A Minibinder Against UPF0102 Protein DXB54_11040

A tyrosine sits in a loop just short of the end of our target, the UPF0102 protein DXB54_11040. It shares the binding site with a helix bearing an arginine and more tyrosines, and with a loop of glycines and glutamines. All the structures and outcomes we will discuss are computed, not measured.

Here is the target: MDNKRTIGREKEQIAAEYLCGKGYEILERNFNCRLGEIDIIAREKESNTLVFCEVKYRSSLHYGDPLEAVTPEKIRHICRAAGYYYTYKCGGKQQPCRFDCIAVYGDGSIRHVKDAFGYR

And here is the starting binder: SKEKEKKKAKKQLKKVIKKAKNGKELVKKAVKLLKKLKKNGEADEEVLIYLIFLLYQHLVGDEEVSKFFSENLEDFIKEFLSQ

Computed backbone of the complex, before any changes:
């Protein structure tokens, strides 16, 4: 079995479990549309905020900011897909939105950056 | 290029939204600008979706205008994409 595939599935499962434990509801995993892709779409129950999450895997103990690994091109693709989801999958329902980044480390630890970037 | 034109179109729409003081006039001005951009070949579905997202985020707390916009959204998208 390819180690990359196993790590990829494991990181998203770890991130999803983390979010559930923090009071989020998972709405979609691996959302894909003609405009882009989003790793996890969730709702922060306390605030009723629609959250679009990028999940990153870090294989070593780096102290770098998780945001430094999210390229402008990747941000554009995430934003396009979020707009698509909001327009066609949410029925145009007014609700606050946020873009987060979740870094999953090799030891299973998590760094969760809320409001990591803005819609663009 | 088309990407440069779409970025410029998004920037123009964002300016209209930021300047607006209330919901119905905001929606009217933004839709009018979007239709002009579409006619000029400067806006497509991506630009439409960008506008819809920004409008809903800007209209947070204006329930009546948000409902009005939502009730007409499907027809607006259909009209826009058919041109």
């Amino acid at each position: 079995m390819d180690n990359k595939r196993t790590i990829g599935r494991e990181k998203e499962q770890i991130a999803a479990e983390y979010l559930c434990g923090k009071g989020y509801e998972i709405l979609e995993r691996n959302f894909n549309c003609r405009l882009g892709e989003i790793d996890i779409i969730a709702r922060e129950k306390e605030s009723n905020t629609l959250v679009f999450c990028e999940v990153k895997y870090r294989s070593s103990l780096h102290y770098g900011d998780p945001l430094e690994a999210v390229t402008p091109e990747k941000i554009r693709h995430i934003c396009r897909a979020a707009g698509y989801y909001y327009t066609y999958k949410c029925g145009g329902k007014q609700q606050p939105c946020r873009f987060d980044c979740i870094a999953v480390y090799g030891d299973g630890s998590i760094r969760h950056v809320k409001d990591a970037f803005g819609y663009r | 290029s088309k990407e440069k034109e779409k970025k410029k179109a998004k920037k123009q729409l964002k300016k209209v939204i930021k300047k607006a003081k209330n919901g119905k006039e905001l929606v009217k001005k933004a839709v009018k600008l979007l239709k002009k951009l579409k006619k000029n070949g400067e806006a497509d579905e991506e630009v439409l979706i960008y506008l819809i997202f920004l409008l809903y985020q800007h209209l947070v707390g204006d329930e009546e205008v948000s409902k009005f916009f939502s009730e007409n959204l499907e027809d607006f998208i259909k009209e826009f994409l058919s041109q």

The binder leads with its third helix. Its Glu45 and Glu46 form salt bridges with target Arg34 and Arg80, respectively. Its Ile49 and Phe53 lie against the target's helix, while its Tyr50 and Leu54 meet that loop tyrosine, Tyr119. Binder Gln57 hydrogen-bonds to target Tyr86 and the backbone of Gln95 and Cys97. Each candidate carries replacements in the binder and is compared with the incumbent, the best design so far.

We begin with aspartate in place of Leu54, isoleucine in place of Gln57 and threonine in place of Ser66. Together they are expected to hurt. The binder shifts, position 54 nearly lets go of target Tyr119, and the hydrogen bonds from Gln57 and Ser66 disappear. Isoleucine cannot supply such bonds, but we cannot blame it alone.

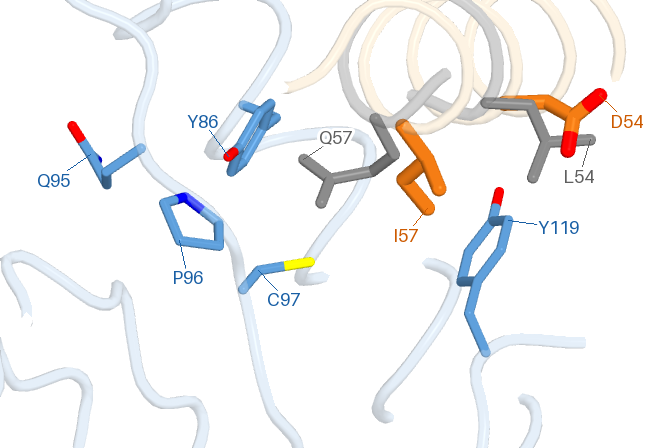
Isoleucine in place of Gln57 and aspartate in place of Leu54 near target Tyr86, Cys97 and Tyr119, with old side chains gray, new ones orange and target residues blue. The close-ups each come from a single predicted structure, whose polar contacts are dashed; the text counts only contacts that most of the models share.

Next comes methionine in place of Glu5, which is predicted to improve binding greatly and is carried forward. Neither side chain, on the first helix, makes lasting contact with the target. Elsewhere, binder Val60 gains target Pro96 and binder Leu81 gains target Tyr88, while contacts from binder Glu3 and Tyr56 are lost. None of this clearly explains the gain.

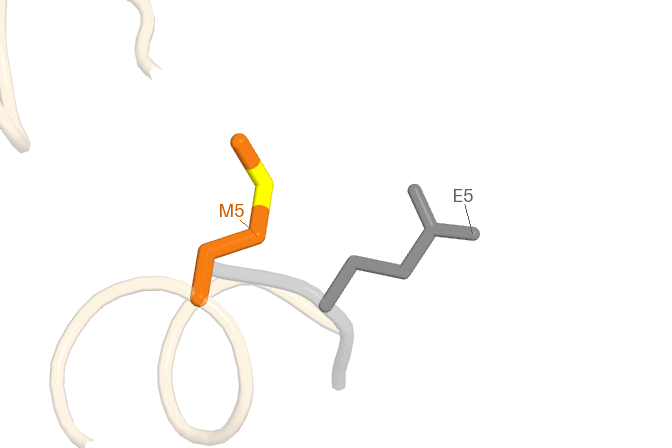
Methionine in place of Glu5, with no target residue nearby.

With serine in place of Gln57, we expect a much weaker binder. The incumbent's glutamine hydrogen-bonds to target Tyr86 and the Cys97 backbone, whereas this candidate cannot be placed reliably on the target. Serine may be too short to do the same job.

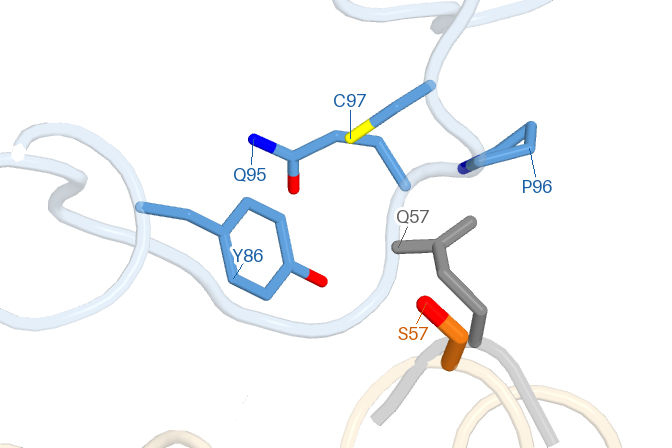
Serine in place of Gln57, overlaid on the incumbent's pose near target Tyr86 and Cys97.

Now take asparagine in place of Leu59. It is predicted to impair binding severely. The leucine, at the end of the third helix, only grazes target Gln94, and asparagine has no lasting partner. So small a loss explains little; perhaps leucine supports the binder's own fold.

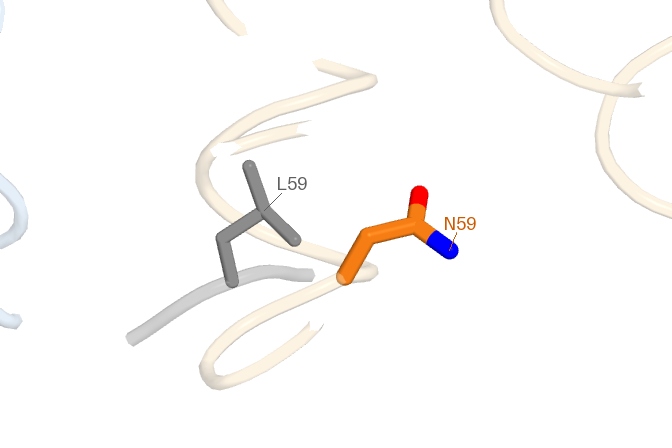
Asparagine in place of Leu59, with no target residue nearby.

Methionine in place of Gln57 is expected to hurt badly. No dependable bound arrangement emerges. Methionine has roughly glutamine's reach but lacks its amide, which suggests that length alone is not enough here.

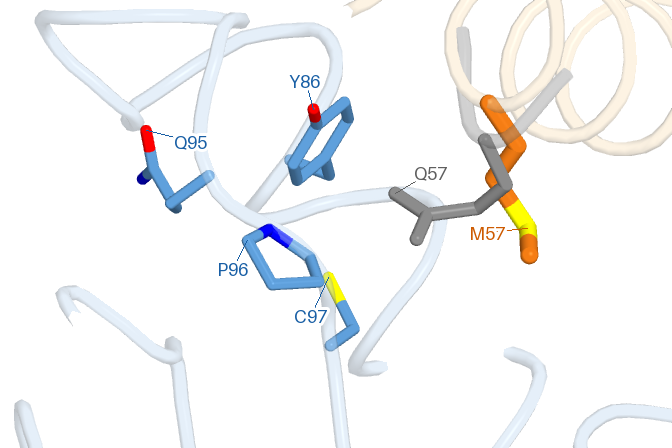
Methionine in place of Gln57, overlaid on the incumbent's pose near target Tyr86 and Cys97.

Consider glutamate in place of Asp62, histidine in place of Ser66 and glycine in place of Gln83. Predicted binding is about the same, so the incumbent stays. The larger histidine rests against target Gly92, Lys93 and Gln94, with no evident net benefit. Binder position 62 remains marginal, and the terminal residue stays unengaged.

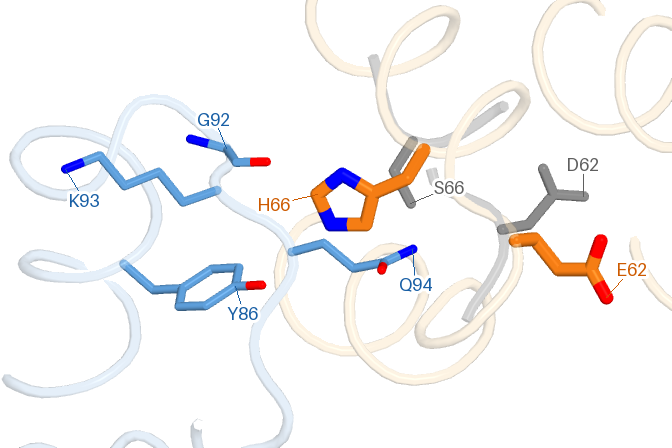
Histidine in place of Ser66 and glutamate in place of Asp62, near target Gly92, Lys93 and Gln94.

Another candidate has lysine in place of Glu3, arginine in place of Leu59 and glutamine in place of Leu81. It is expected to be a far weaker binder. Lysine finds no partner, arginine makes a backbone hydrogen bond to target Gln94, and glutamine trades nonpolar contact with target Tyr88 for a hydrogen bond. Binder Val60 also loses target Pro96. Making the leucines polar may be the cost, though we cannot separate the effects.

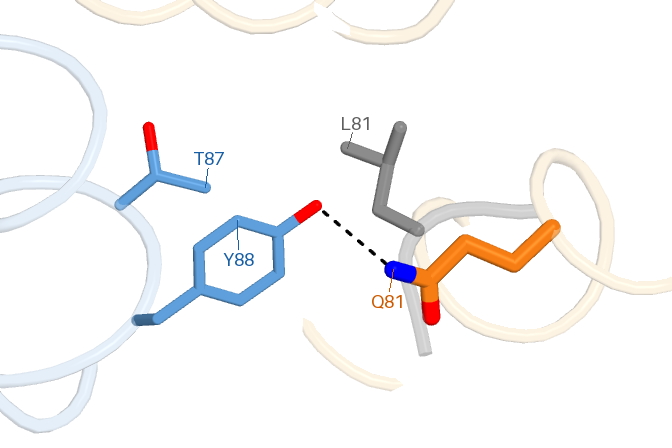
Glutamine in place of Leu81, beside target Thr87 and Tyr88.

Now take leucine in place of Val60. This is expected to help, and it joins the incumbent. Both residues, in the loop after the third helix, lie against target Gln94 and Pro96. The partners are unchanged, so the longer side chain presumably fills the space better.

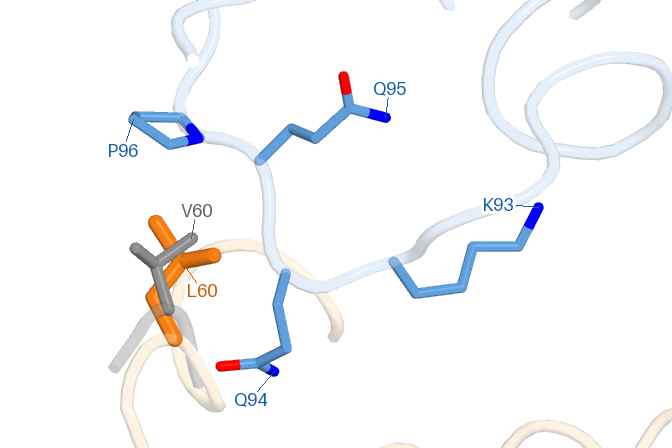
Leucine in place of Val60, beside target Gln94 and Pro96.

Lysine in place of Glu46 is predicted to impair binding sharply. The glutamate pairs with target Arg80, while the lysine candidate has no trustworthy placement. Setting one positive charge against another is the likely cause.

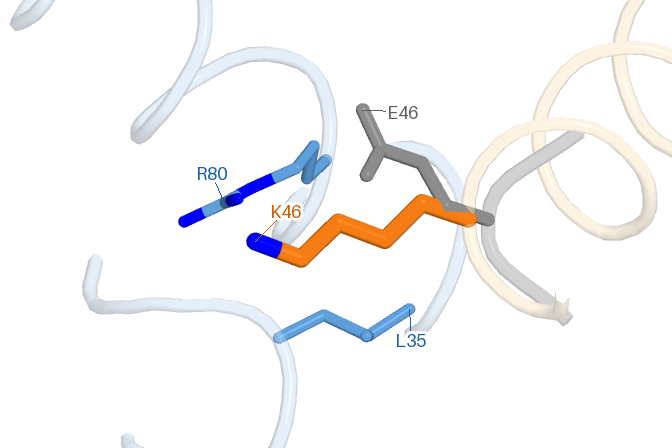
Lysine in place of Glu46, overlaid on the incumbent's pose near target Leu35 and Arg80.

What about tryptophan in place of Asp62? We expect it to hurt a great deal. Aspartate brushes target Gln94, but tryptophan finds no steady partner. Despite gains elsewhere, binder Gly61 and Glu63 lose Gln94, and binder Gln57 loses its hydrogen bond to target Tyr86. The bulky ring may distort the binder's loop.

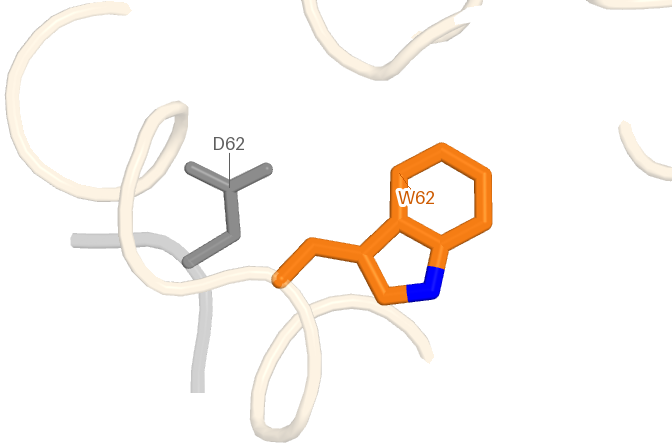
Tryptophan in place of Asp62, with no target residue nearby.

Alanine in place of Leu60 is expected to give a much weaker binder. It still meets target Pro96 but no longer reaches Gln94. Leucine now leads valine, and alanine trails leucine widely, suggesting that this spot rewards nonpolar bulk.

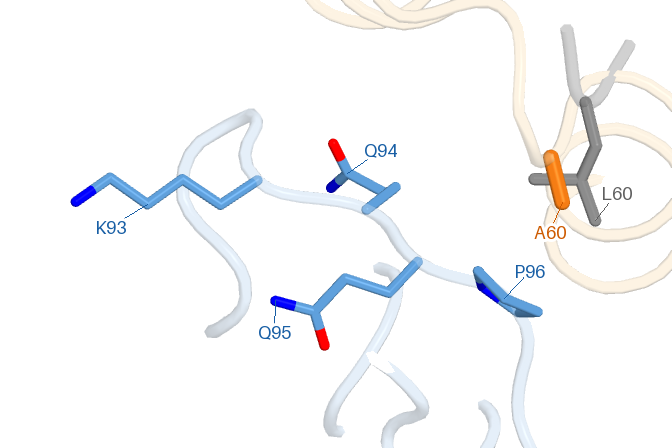
Alanine in place of Leu60, near target Gln94 and Pro96.

Next come histidine in place of Tyr50, alanine in place of Ser70 and leucine in place of Ile77. The set is predicted to improve binding, and all three are kept. Histidine gives up target Arg120 but adds a hydrogen bond to Tyr119 while staying against it. Leucine covers target Thr87 as well as Tyr88, and alanine only skims the target's glycines. Either new contact could help, but no replacement earns the credit alone.

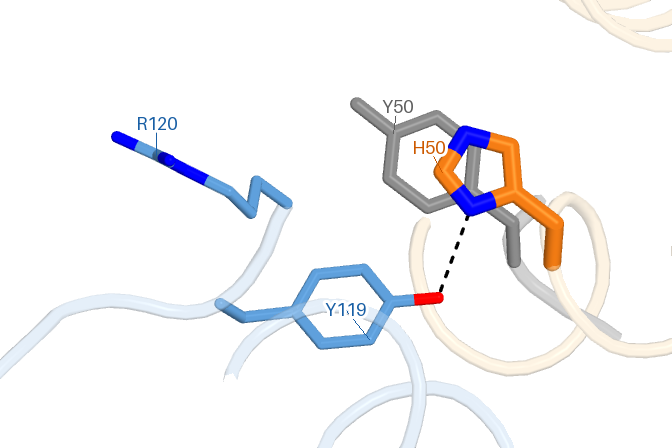
Histidine in place of Tyr50, near target Tyr119 and Arg120.

With isoleucine in place of Leu54, predicted binding is essentially unchanged, and we retain leucine. Contact with target Tyr119 becomes faint, so a snug fit here seems dispensable.

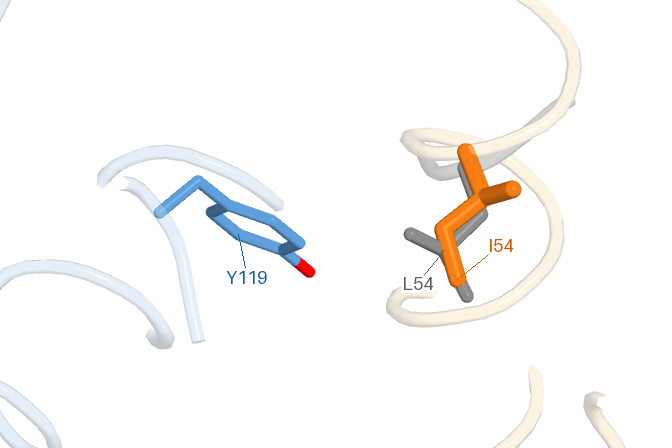
Isoleucine in place of Leu54, near target Tyr119.

Tryptophan in place of Leu81 is expected neither to help nor to hurt, and the incumbent stands. Either side chain leans on target Tyr88 from the fourth helix, so leucine apparently offers enough nonpolar surface.

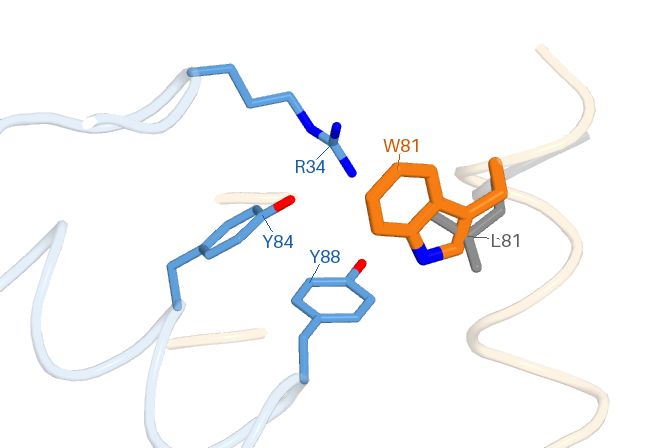
Tryptophan in place of Leu81, near target Arg34, Tyr84 and Tyr88.

Consider aspartate in place of His50, serine in place of Asp62 and methionine in place of Leu77. This candidate is expected to be a weaker binder. The new aspartate keeps target Tyr119 and adds a salt bridge to Arg80, and methionine keeps leucine's partners. However, position 62 loses its backbone hydrogen bond to target Gln94, and binder Lys6 comes near the like-charged Arg80. Those costs may outweigh the bridge.

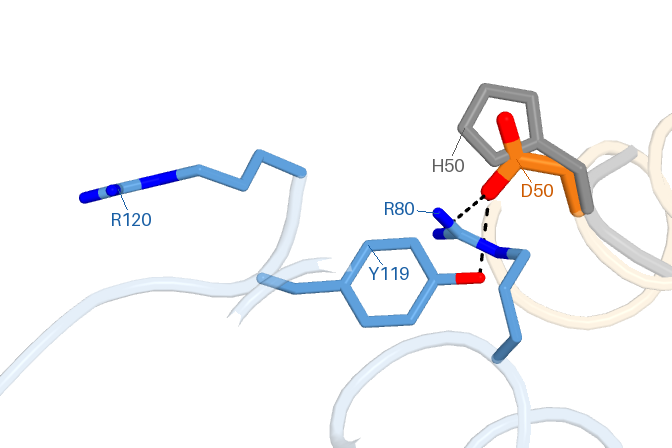
Aspartate in place of His50, near target Arg80, Tyr119 and Arg120.

Glutamate in place of Gln57 is predicted to impair binding heavily. The candidate has no reliable bound position, although the incumbent's glutamine by now only brushes target Tyr86 and Cys97. Lost hydrogen bonds therefore cannot be the whole story; a charge may be poorly tolerated in this space.

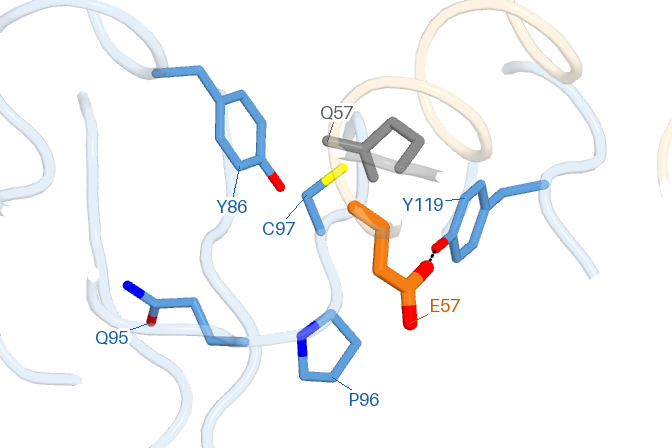
Glutamate in place of Gln57, overlaid on the incumbent's pose near target Tyr86, Cys97 and Tyr119.

Our best design thus carries Met5, His50, Leu60, Ala70 and Leu77. Its interface is modelled with confidence, and it is expected to be a much stronger binder than the start.

Here is its sequence: SKEKMKKKAKKQLKKVIKKAKNGKELVKKAVKLLKKLKKNGEADEEVLIHLIFLLYQHLLGDEEVSKFFAENLEDFLKEFLSQ

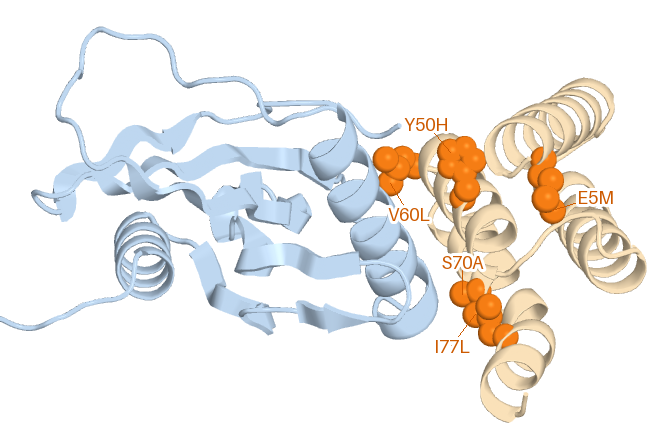
The final complex, with the target pale blue, the binder pale orange and side chains that differ from the start as orange spheres.

So what does this target want? The predictions favor glutamates at binder positions 45 and 46, facing target Arg34 and Arg80, though only 46 is tested. They favor a largely nonpolar face against the target's helix, supplied by binder Ile49, Ile52, Phe53, Tyr56, Leu77 and Leu81. They also favor glutamine at 57, leucine at 60 beside target Gln94 and, for unclear reasons, methionine at 5. Histidine at 50 appears to suit target Tyr119, at least alongside its companion replacements.

The predictions argue against a positive charge at 46, against serine, methionine or glutamate at 57, and against a polar residue at 59, a tiny one at 60 or a bulky ring at 62.